Side-chain swaps in a nanobody modelled against a DUF4258 domain-containing protein

An isoleucine on a beta strand lay at the centre of the site studied on the target, a DUF4258 domain-containing protein from a Chloroflexota bacterium. All three binding loops (CDR1, CDR2 and CDR3) of the starting nanobody reached it. All structures and binding outcomes described here were computed, and none was measured.

Target sequence: MRFRKLSRDRVVQVTTAPEEIISAKGERYFAQSRFREKGKEYLLRALVEKTKDKLIVVTVYPTSKVRKYWRGGPK

Starting nanobody: QVQLVESGGGLVQAGGSLRLSCAASGRTSSILSMGWFRQAQGKEREFVATINTILGTTYYTNSVKGRFTISRDDATNTVYLQMNSLKPEDTAIYYCAAIAGSTRPWDTRPENFDYWGQGTQVTVSS

The two are predicted to dock like this:
């Protein structure tokens, strides 16, 4: 799994301790966390699928479009 | 859209145990967290425990740690609250609650929960 020099530690952290989880279609979910690299903010998004016995990571990608996908802030 | 039904409340002596259940129905695939709140007479509703339905992580208010355990059955969309070593101060109406759509797994404030059950009374006698 190599995608524009993604850190293995960042991928592990977003899939185990994400800042935010968002429902997607079906049994799929985005687990996502913000991070900074060289002074710029990015959003790491992991699309995961929950089955009866495990969580499958479908894809992981970073994006600079943080405001487009980040749902954060107080409810 | 989502209905929550609590059961398992009742009267119990101090030191005793009860297990609460909360069955979720409707559009349950959108549920990201489920949990329990309680409200004693004359007091505000307070957080007790929550479980993230995706990661399985749990959080407890300090006064119940080591005595209460939250768990979930994914197949039935049911969460449980096992309450051991009950004290008179645990007397309250217990409400099941759920977050849908999006969640921060650590946020346990009641205003962030979208769905609520009708509540079940737990009375702990001294």
């Amino acid at each position: 799994m190599r995608f524009r020099k993604l850190s293995r530690d960042r991928v592990v952290q977003v899939t185990t301790a994400p800042e935010e989880i968002i429902s997607a279609k079906g049994e799929r979910y985005f687990a996502q966390s913000r991070f900074r690299e060289k002074g710029k903010e990015y959003l790491l998004r992991a699309l995961v699928e929950k089955t009866k016995d495990k969580l499958i990571v479908v894809t992981v990608y970073p994006t600079s479009k943080v405001r487009k996908y980040w749902r954060g802030g107080p409810k | 859209q989502v209905q929550l039904v609590e059961s398992g409340g009742g009267l119990v002596q101090a030191g005793g145990s009860l297990r609460l259940s909360c069955a979720a129905s409707g559009r349950t695939s959108s549920i990201l967290s489920m949990g329990w709140f309680r409200q004693a007479q004359g007091k505000e509703r307070e957080f007790v425990a929550t479980i993230n339905t995706i990661l399985g992580t749990t959080y407890y208010t300090n006064s119940v740690k080591g005595r209460f355990t939250i768990s979930r059955d994914d197949a039935t969309n049911t969460v449980y609250l096992q309450m051991n070593s009950l004290k008179p101060e645990d007397t309250a109406i217990y409400y099941c609650a759920a977050i849908a759509g999006s969640t921060r797994p650590w946020d346990t404030r009641p205003e962030n929960f979208d769905y609520w059950g009708q509540g079940t009374q737990v009375t702990v006698s001294s």

Residues were numbered sequentially along each chain, without an antibody numbering scheme. At the start, binder L32, I54, L55 and P105 surrounded the central isoleucine, target I21, while binder G101 and V103's starting counterpart, T103, paired their backbones with target S23 and I21. Binder D74 formed a salt bridge with target K50. Every swap was made in the binder, and each variant was compared with the best design so far, called the template.

With D to T at position 107 installed, the nanobody was predicted to be a superior binder. This CDR3 aspartate had made no lasting contact, and the threonine only grazed target K75, so the contacts did little to explain the gain. The swap entered the template.

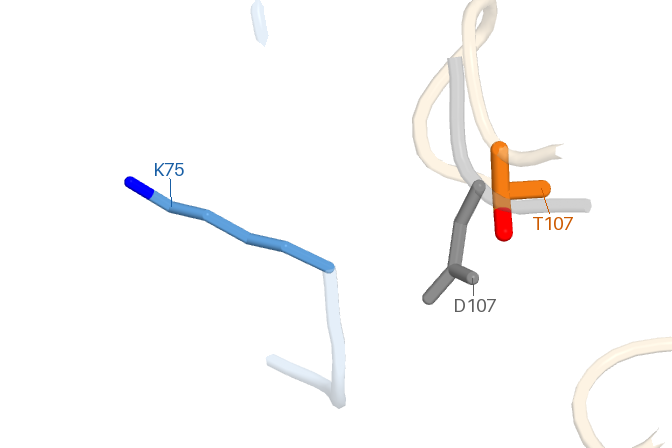
D to T at position 107 is shown near target K75, with the old side chain gray, the new one orange and the target blue. Throughout, dashed lines are the polar contacts of just the one model drawn; a bond that most other predictions lack is treated as absent in the text.

Once L to N at position 55 and R to Y at position 104 were in the sequence, predicted affinity was far lower, and both swaps were dropped. Binder L55 had rested on target P18 and I21, and binder R104 had hydrogen-bonded to the backbone of target G73. The variant could not be placed reliably. A polar amide probably suited the nonpolar patch poorly, although either swap could have been responsible.

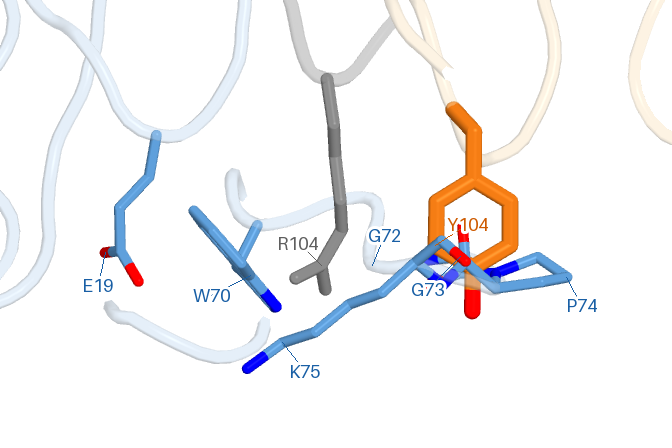
R to Y at position 104 is laid onto the earlier pose, beside target E19, W70 and G72 through K75.

For the variant with I to D at position 54 and L to T at position 55, computed affinity fell sharply, and the template stood. These CDR2 residues had together covered target P18, I21, Y29 and the target's own L55. No dependable pose emerged, plausibly because charged and polar groups are costly to bury against such a hydrophobic surface.

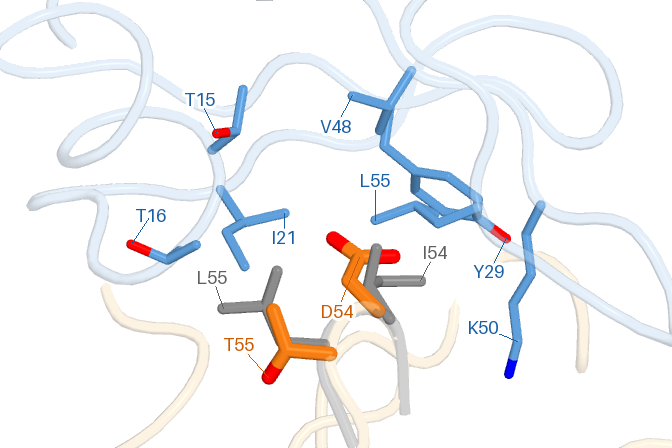
I to D at position 54 and L to T at position 55 are laid onto the earlier pose, near target I21, Y29 and L55.

With L to F at position 32, N to W at position 52, T to L at position 103 and R to W at position 104, the nanobody was modelled as a far inferior binder. The first three original residues had all reached target I21, binder N52 only faintly, while binder R104 had met target G73 and K75. The variant had no well-defined placement and was discarded. Added bulk may have crowded the interface, but no single swap could be blamed.

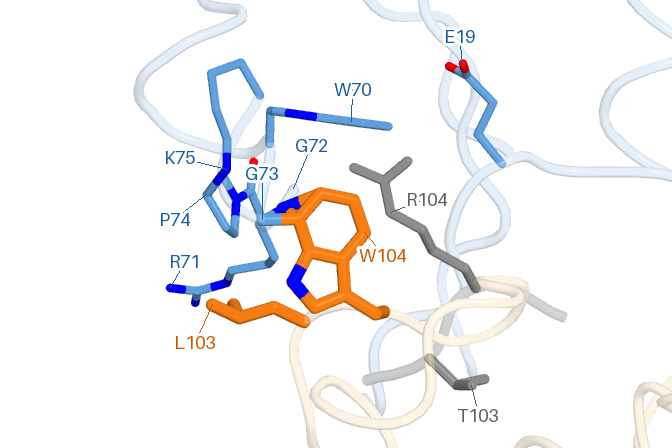
R to W at position 104 and T to L at position 103 appear with target E19 and W70 through K75.

Once W to L at position 106 was in the sequence, expected affinity was much lower. The CDR3 tryptophan had lain against target A17 and P18, whereas with leucine the binding arrangement became uncertain. The contacts did not reveal whether the loss of the ring or the presence of leucine mattered, and the template was unchanged.

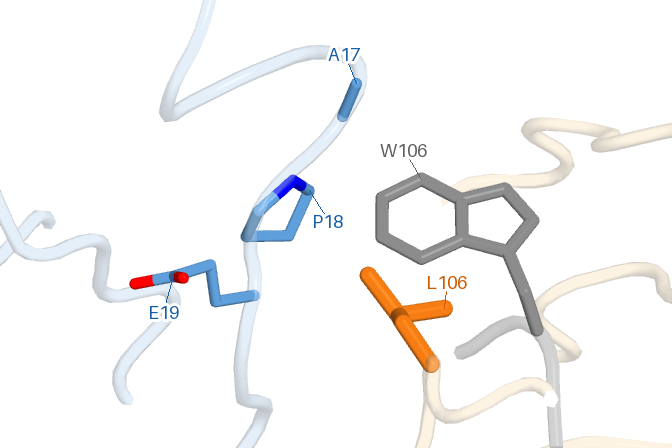
W to L at position 106 is shown beside target A17, P18 and E19.

For the variant with T to V at position 103 and N to R at position 112, predicted affinity rose, and both swaps were carried forward. Valine kept the backbone hydrogen bond to target I21, while arginine gave up the asparagine's contact with target P74. Valine's preference for extended backbones may have supported the strand pairing, but its effect was not isolated.

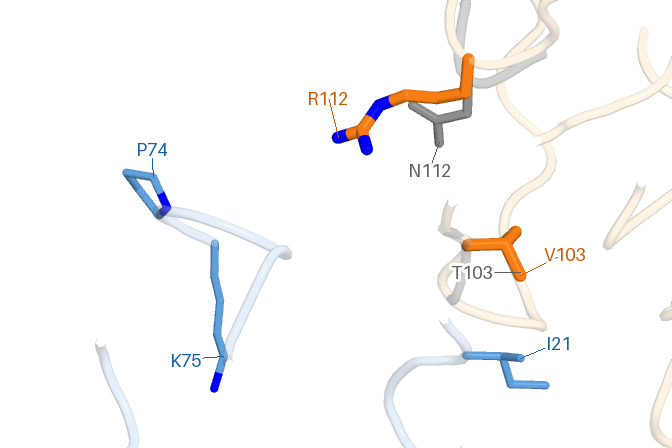
T to V at position 103 and N to R at position 112 appear with target I21, P74 and K75.

With W to G at position 106 installed, the nanobody was predicted to be a far superior binder and became the template. By this stage the tryptophan only brushed target P18, and the glycine made similarly faint contact with target K75. Since leucine had fared badly here, albeit in an earlier template, the benefit may have come from glycine's unusual backbone freedom.

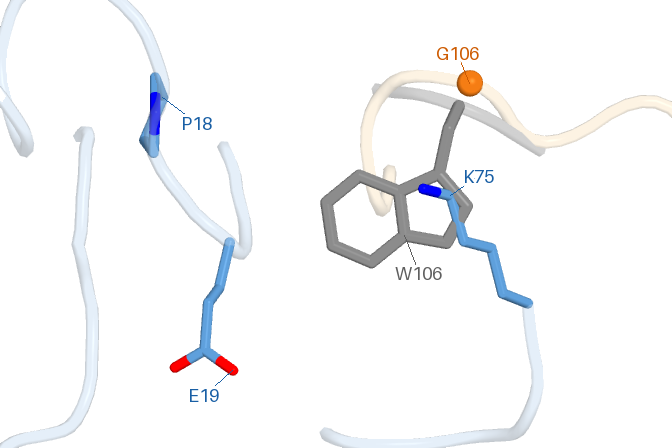
W to G at position 106 is shown with target P18, E19 and K75.

Once N to F at position 52, T to V at position 53, R to D at position 109 and R to N at position 112 were in the sequence, computed affinity was far lower, and the set was rejected. Binder F52 and D109 found no stable partners, V53 kept a backbone hydrogen bond to target K50, and N112 bonded to the backbone of target P74. Binder I54 and L55 both came away from target I21, a possible cause of the decline.

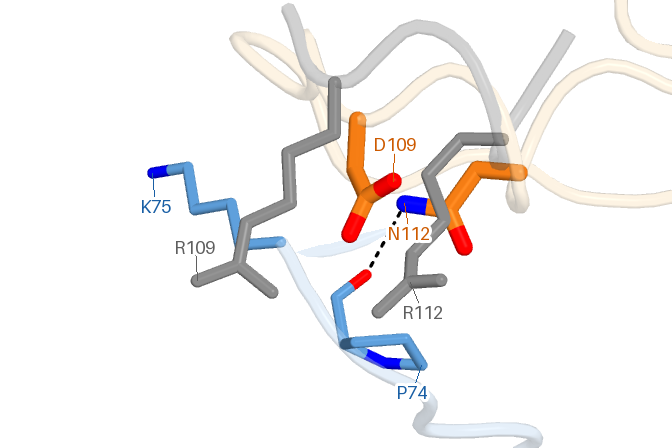
R to N at position 112 and R to D at position 109 appear near target P74 and K75.

For the variant with S to T at position 29, L to G at position 32, L to V at position 55 and S to W at position 102, predicted affinity fell steeply. The original residues had collectively touched target P18, I21, I22, Y29 and R71, and no credible pose remained. Trimming both leucines may have weakened the hydrophobic cluster, or tryptophan may have been too large. None of the swaps was kept.

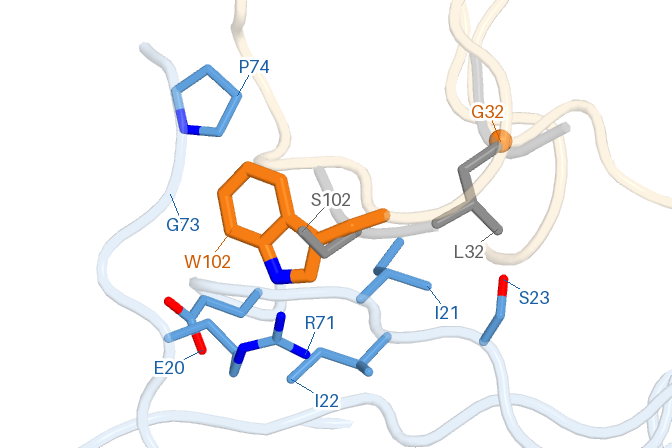
S to W at position 102 and L to G at position 32 are shown with target E20 through S23 and R71.

With S to D at position 102 installed, the nanobody was computed to be a much poorer binder, so serine stayed. Serine had sat against target I22 and R71. Aspartate retained the I22 contact, formed a salt bridge with R71 and bonded to the backbone of target S23. However, CDR1 lost its hydrogen bonds to target Y29 and S23 and its packing against I21, suggesting that the local gain displaced the binder.

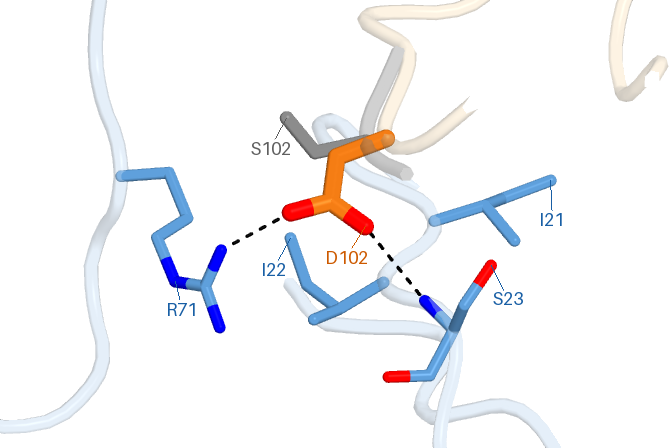
S to D at position 102 appears among target I21, I22, S23 and R71.

Once G to P at position 101 and R to K at position 104 were in the sequence, modelled affinity was far lower, and the template was retained. Binder G101 had paired with the backbone of target S23, and binder R104 had engaged target E19 by a salt bridge and G73 by a hydrogen bond. The variant lacked a trustworthy pose. Proline, rigid and without an amide hydrogen, may have broken the pairing, though lysine could also have contributed.

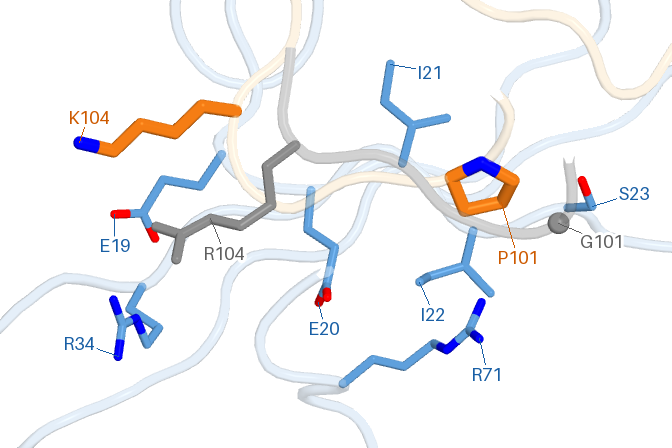
R to K at position 104 and G to P at position 101 are shown with target E19 through S23, R34 and R71.

For the variant with S to N at position 102, predicted affinity stayed about level, and the swap was not adopted. Asparagine lay against target I22 and R71 just as serine had. Because it resembles aspartate in size, the earlier penalty here probably stemmed from charge.

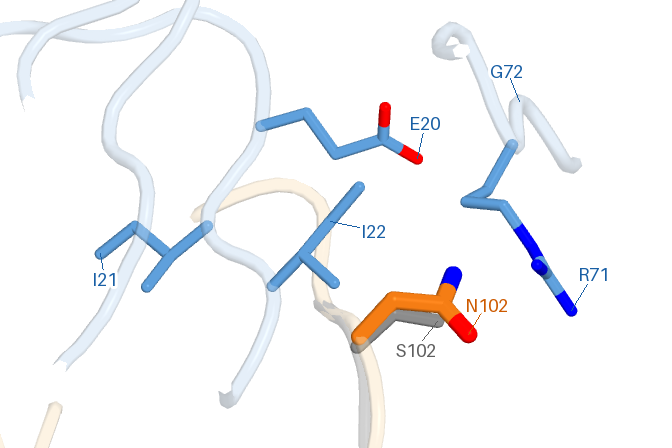
S to N at position 102 appears beside target I22, R71 and their neighbours.

With L to F at position 32 alone, the nanobody was predicted to be a roughly equivalent binder, and leucine remained. The ring preserved contacts with target I21, I22 and Y29 and added S23. Gains along CDR3 may have been offset by the loss of the backbone hydrogen bonds from binder S29 and S30.

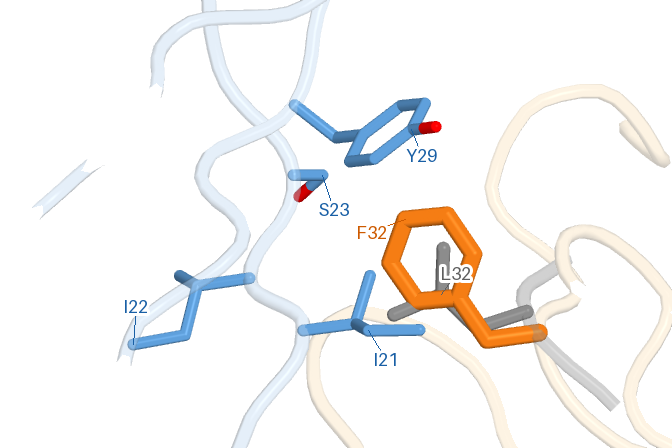
L to F at position 32 is shown with target I21, I22, S23 and Y29.

Once L to P at position 32 was in the sequence, expected affinity was far lower, and the swap was discarded. Proline merely skimmed target S23, abandoning the leucine's contacts with target I21, I22 and Y29. Together with the tolerance of phenylalanine, this suggested that the position needed a sizeable hydrophobic side chain.

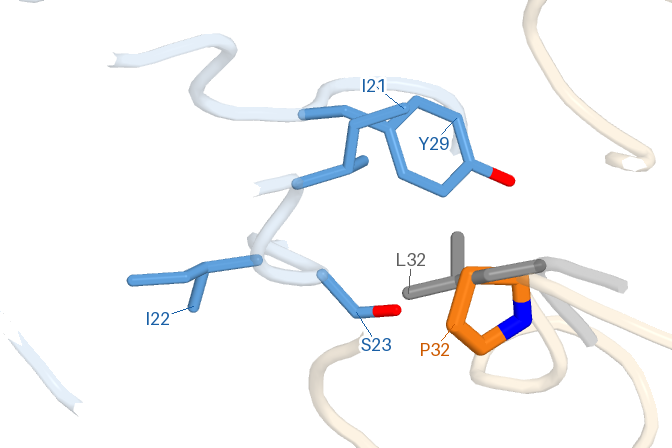
L to P at position 32 appears with target I21, I22, S23 and Y29.

For the variant with G to R at position 106 and R to N at position 112, computed affinity fell greatly, leaving the template as it was. Binder R106 found no lasting partner, N112 touched target P74 as arginine had, and binder S30 lost its bond to target S23. The result fitted a preference for glycine at position 106, without isolating it.

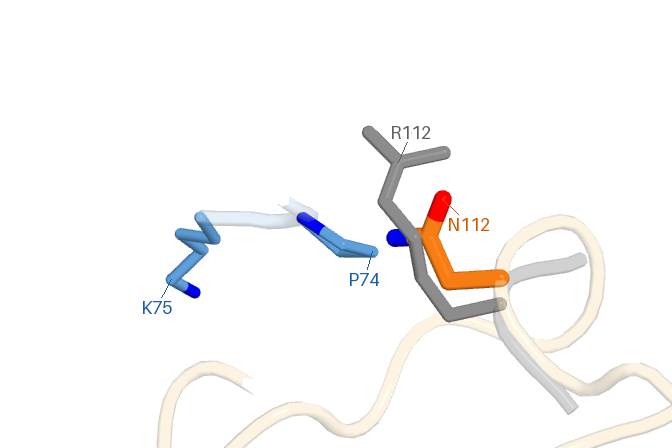
R to N at position 112 is shown near target P74 and K75.

With R to K at position 109 and R to E at position 112 installed, the nanobody was modelled as an inferior binder, and neither swap was kept. Binder R109 had lightly touched target K75 and R112 had leaned on target P74. Neither replacement held a contact, which may have loosened the grip on this end of the target.

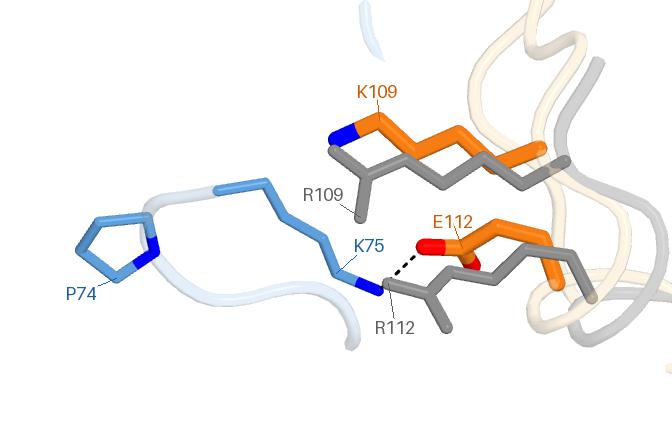
R to E at position 112 and R to K at position 109 appear with target P74 and K75.

Once S to R at position 29 was in the sequence, predicted affinity was essentially unchanged, and serine was retained. The hydrogen bond to target Y29 survived, as expected for one made through the binder's backbone. Arginine also reached target E27, but binder S30 lost its bond to target S23.

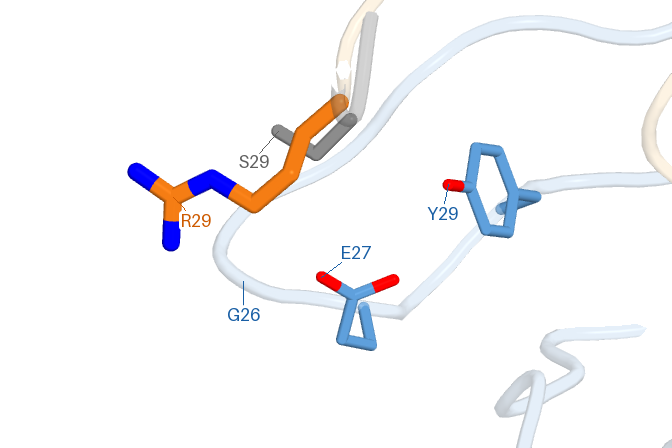
S to R at position 29 is shown beside target G26, E27 and Y29.

For the variant with L to F at position 55, T to S at position 57, P to E at position 105 and R to N at position 112, predicted affinity rose, and all four swaps entered the template. Phenylalanine kept the leucine's contacts with target P18 and I21 and extended to target T15, T16, A31 and L55. Binder position 57 made no persistent contact before or after. Glutamate gave up the proline's packing against target I21 but paired its backbone with target E19, and asparagine bonded to the backbones of target P74 and K75. Fuller hydrophobic coverage and longer strand pairing were both plausible contributors, though they could not be separated.

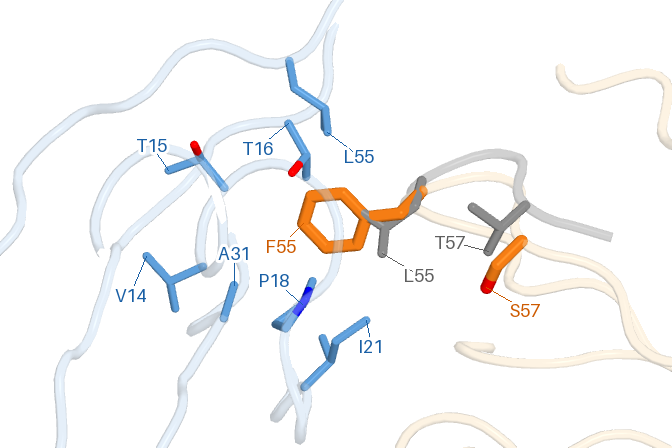
L to F at position 55 and T to S at position 57 appear with target V14 through T16, P18, I21, A31 and L55.

With S to T at position 29 installed, the nanobody was predicted to be about an equivalent binder, and the swap was left out. Threonine made the same backbone hydrogen bond to target Y29 as serine and arginine, suggesting that the side chain mattered little.

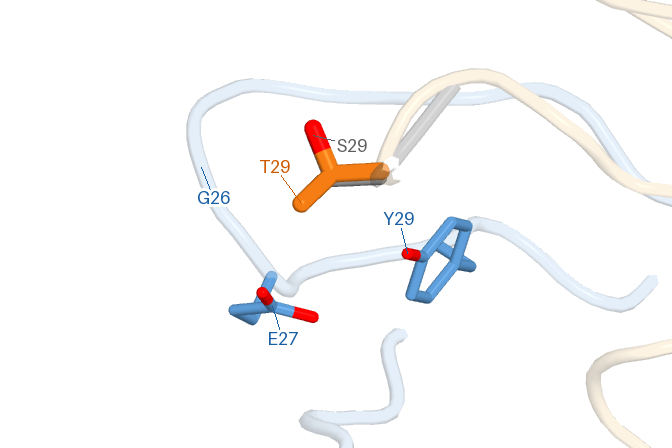
S to T at position 29 is shown near target G26, E27 and Y29.

The best design overall was predicted to bind far better than the starting nanobody and had a confidently modelled interface. Its new residues were F55, S57, V103, E105, G106 and T107, while position 112 had returned to asparagine.

Final nanobody: QVQLVESGGGLVQAGGSLRLSCAASGRTSSILSMGWFRQAQGKEREFVATINTIFGSTYYTNSVKGRFTISRDDATNTVYLQMNSLKPEDTAIYYCAAIAGSVREGTTRPENFDYWGQGTQVTVSS

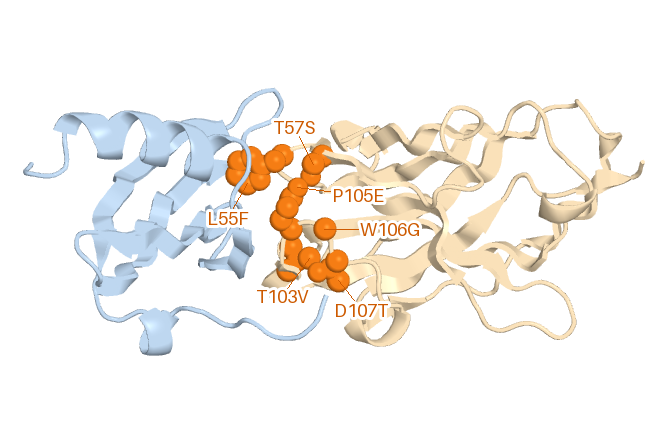
The whole final complex is shown with the target pale blue, the binder pale orange and the side chains that differ from the start as orange spheres.

The predictions favored hydrophobic cover around target I21 and Y29, supplied by leucine or phenylalanine at binder position 32, isoleucine at 54 and a large nonpolar residue at 55, where phenylalanine reached furthest. They also favored a CDR3 that paired its backbone with target S23, I21 and E19 through binder G101, V103 and E105, with a small neutral residue at 102, glycine at 106 and threonine over aspartate at 107. Binder R104, R109 and N112 held the target segment from G72 to K75, although none was tested alone, and binder position 29 tolerated varied side chains.

The predictions disfavored proline at binder position 32, aspartate at 102 despite its salt bridge, and leucine at 106. Less certainly, because the swaps came in groups, they argued against polar residues at 54 and 55, bulky aromatics at 52, proline at 101, arginine at 106 and replacement of R104.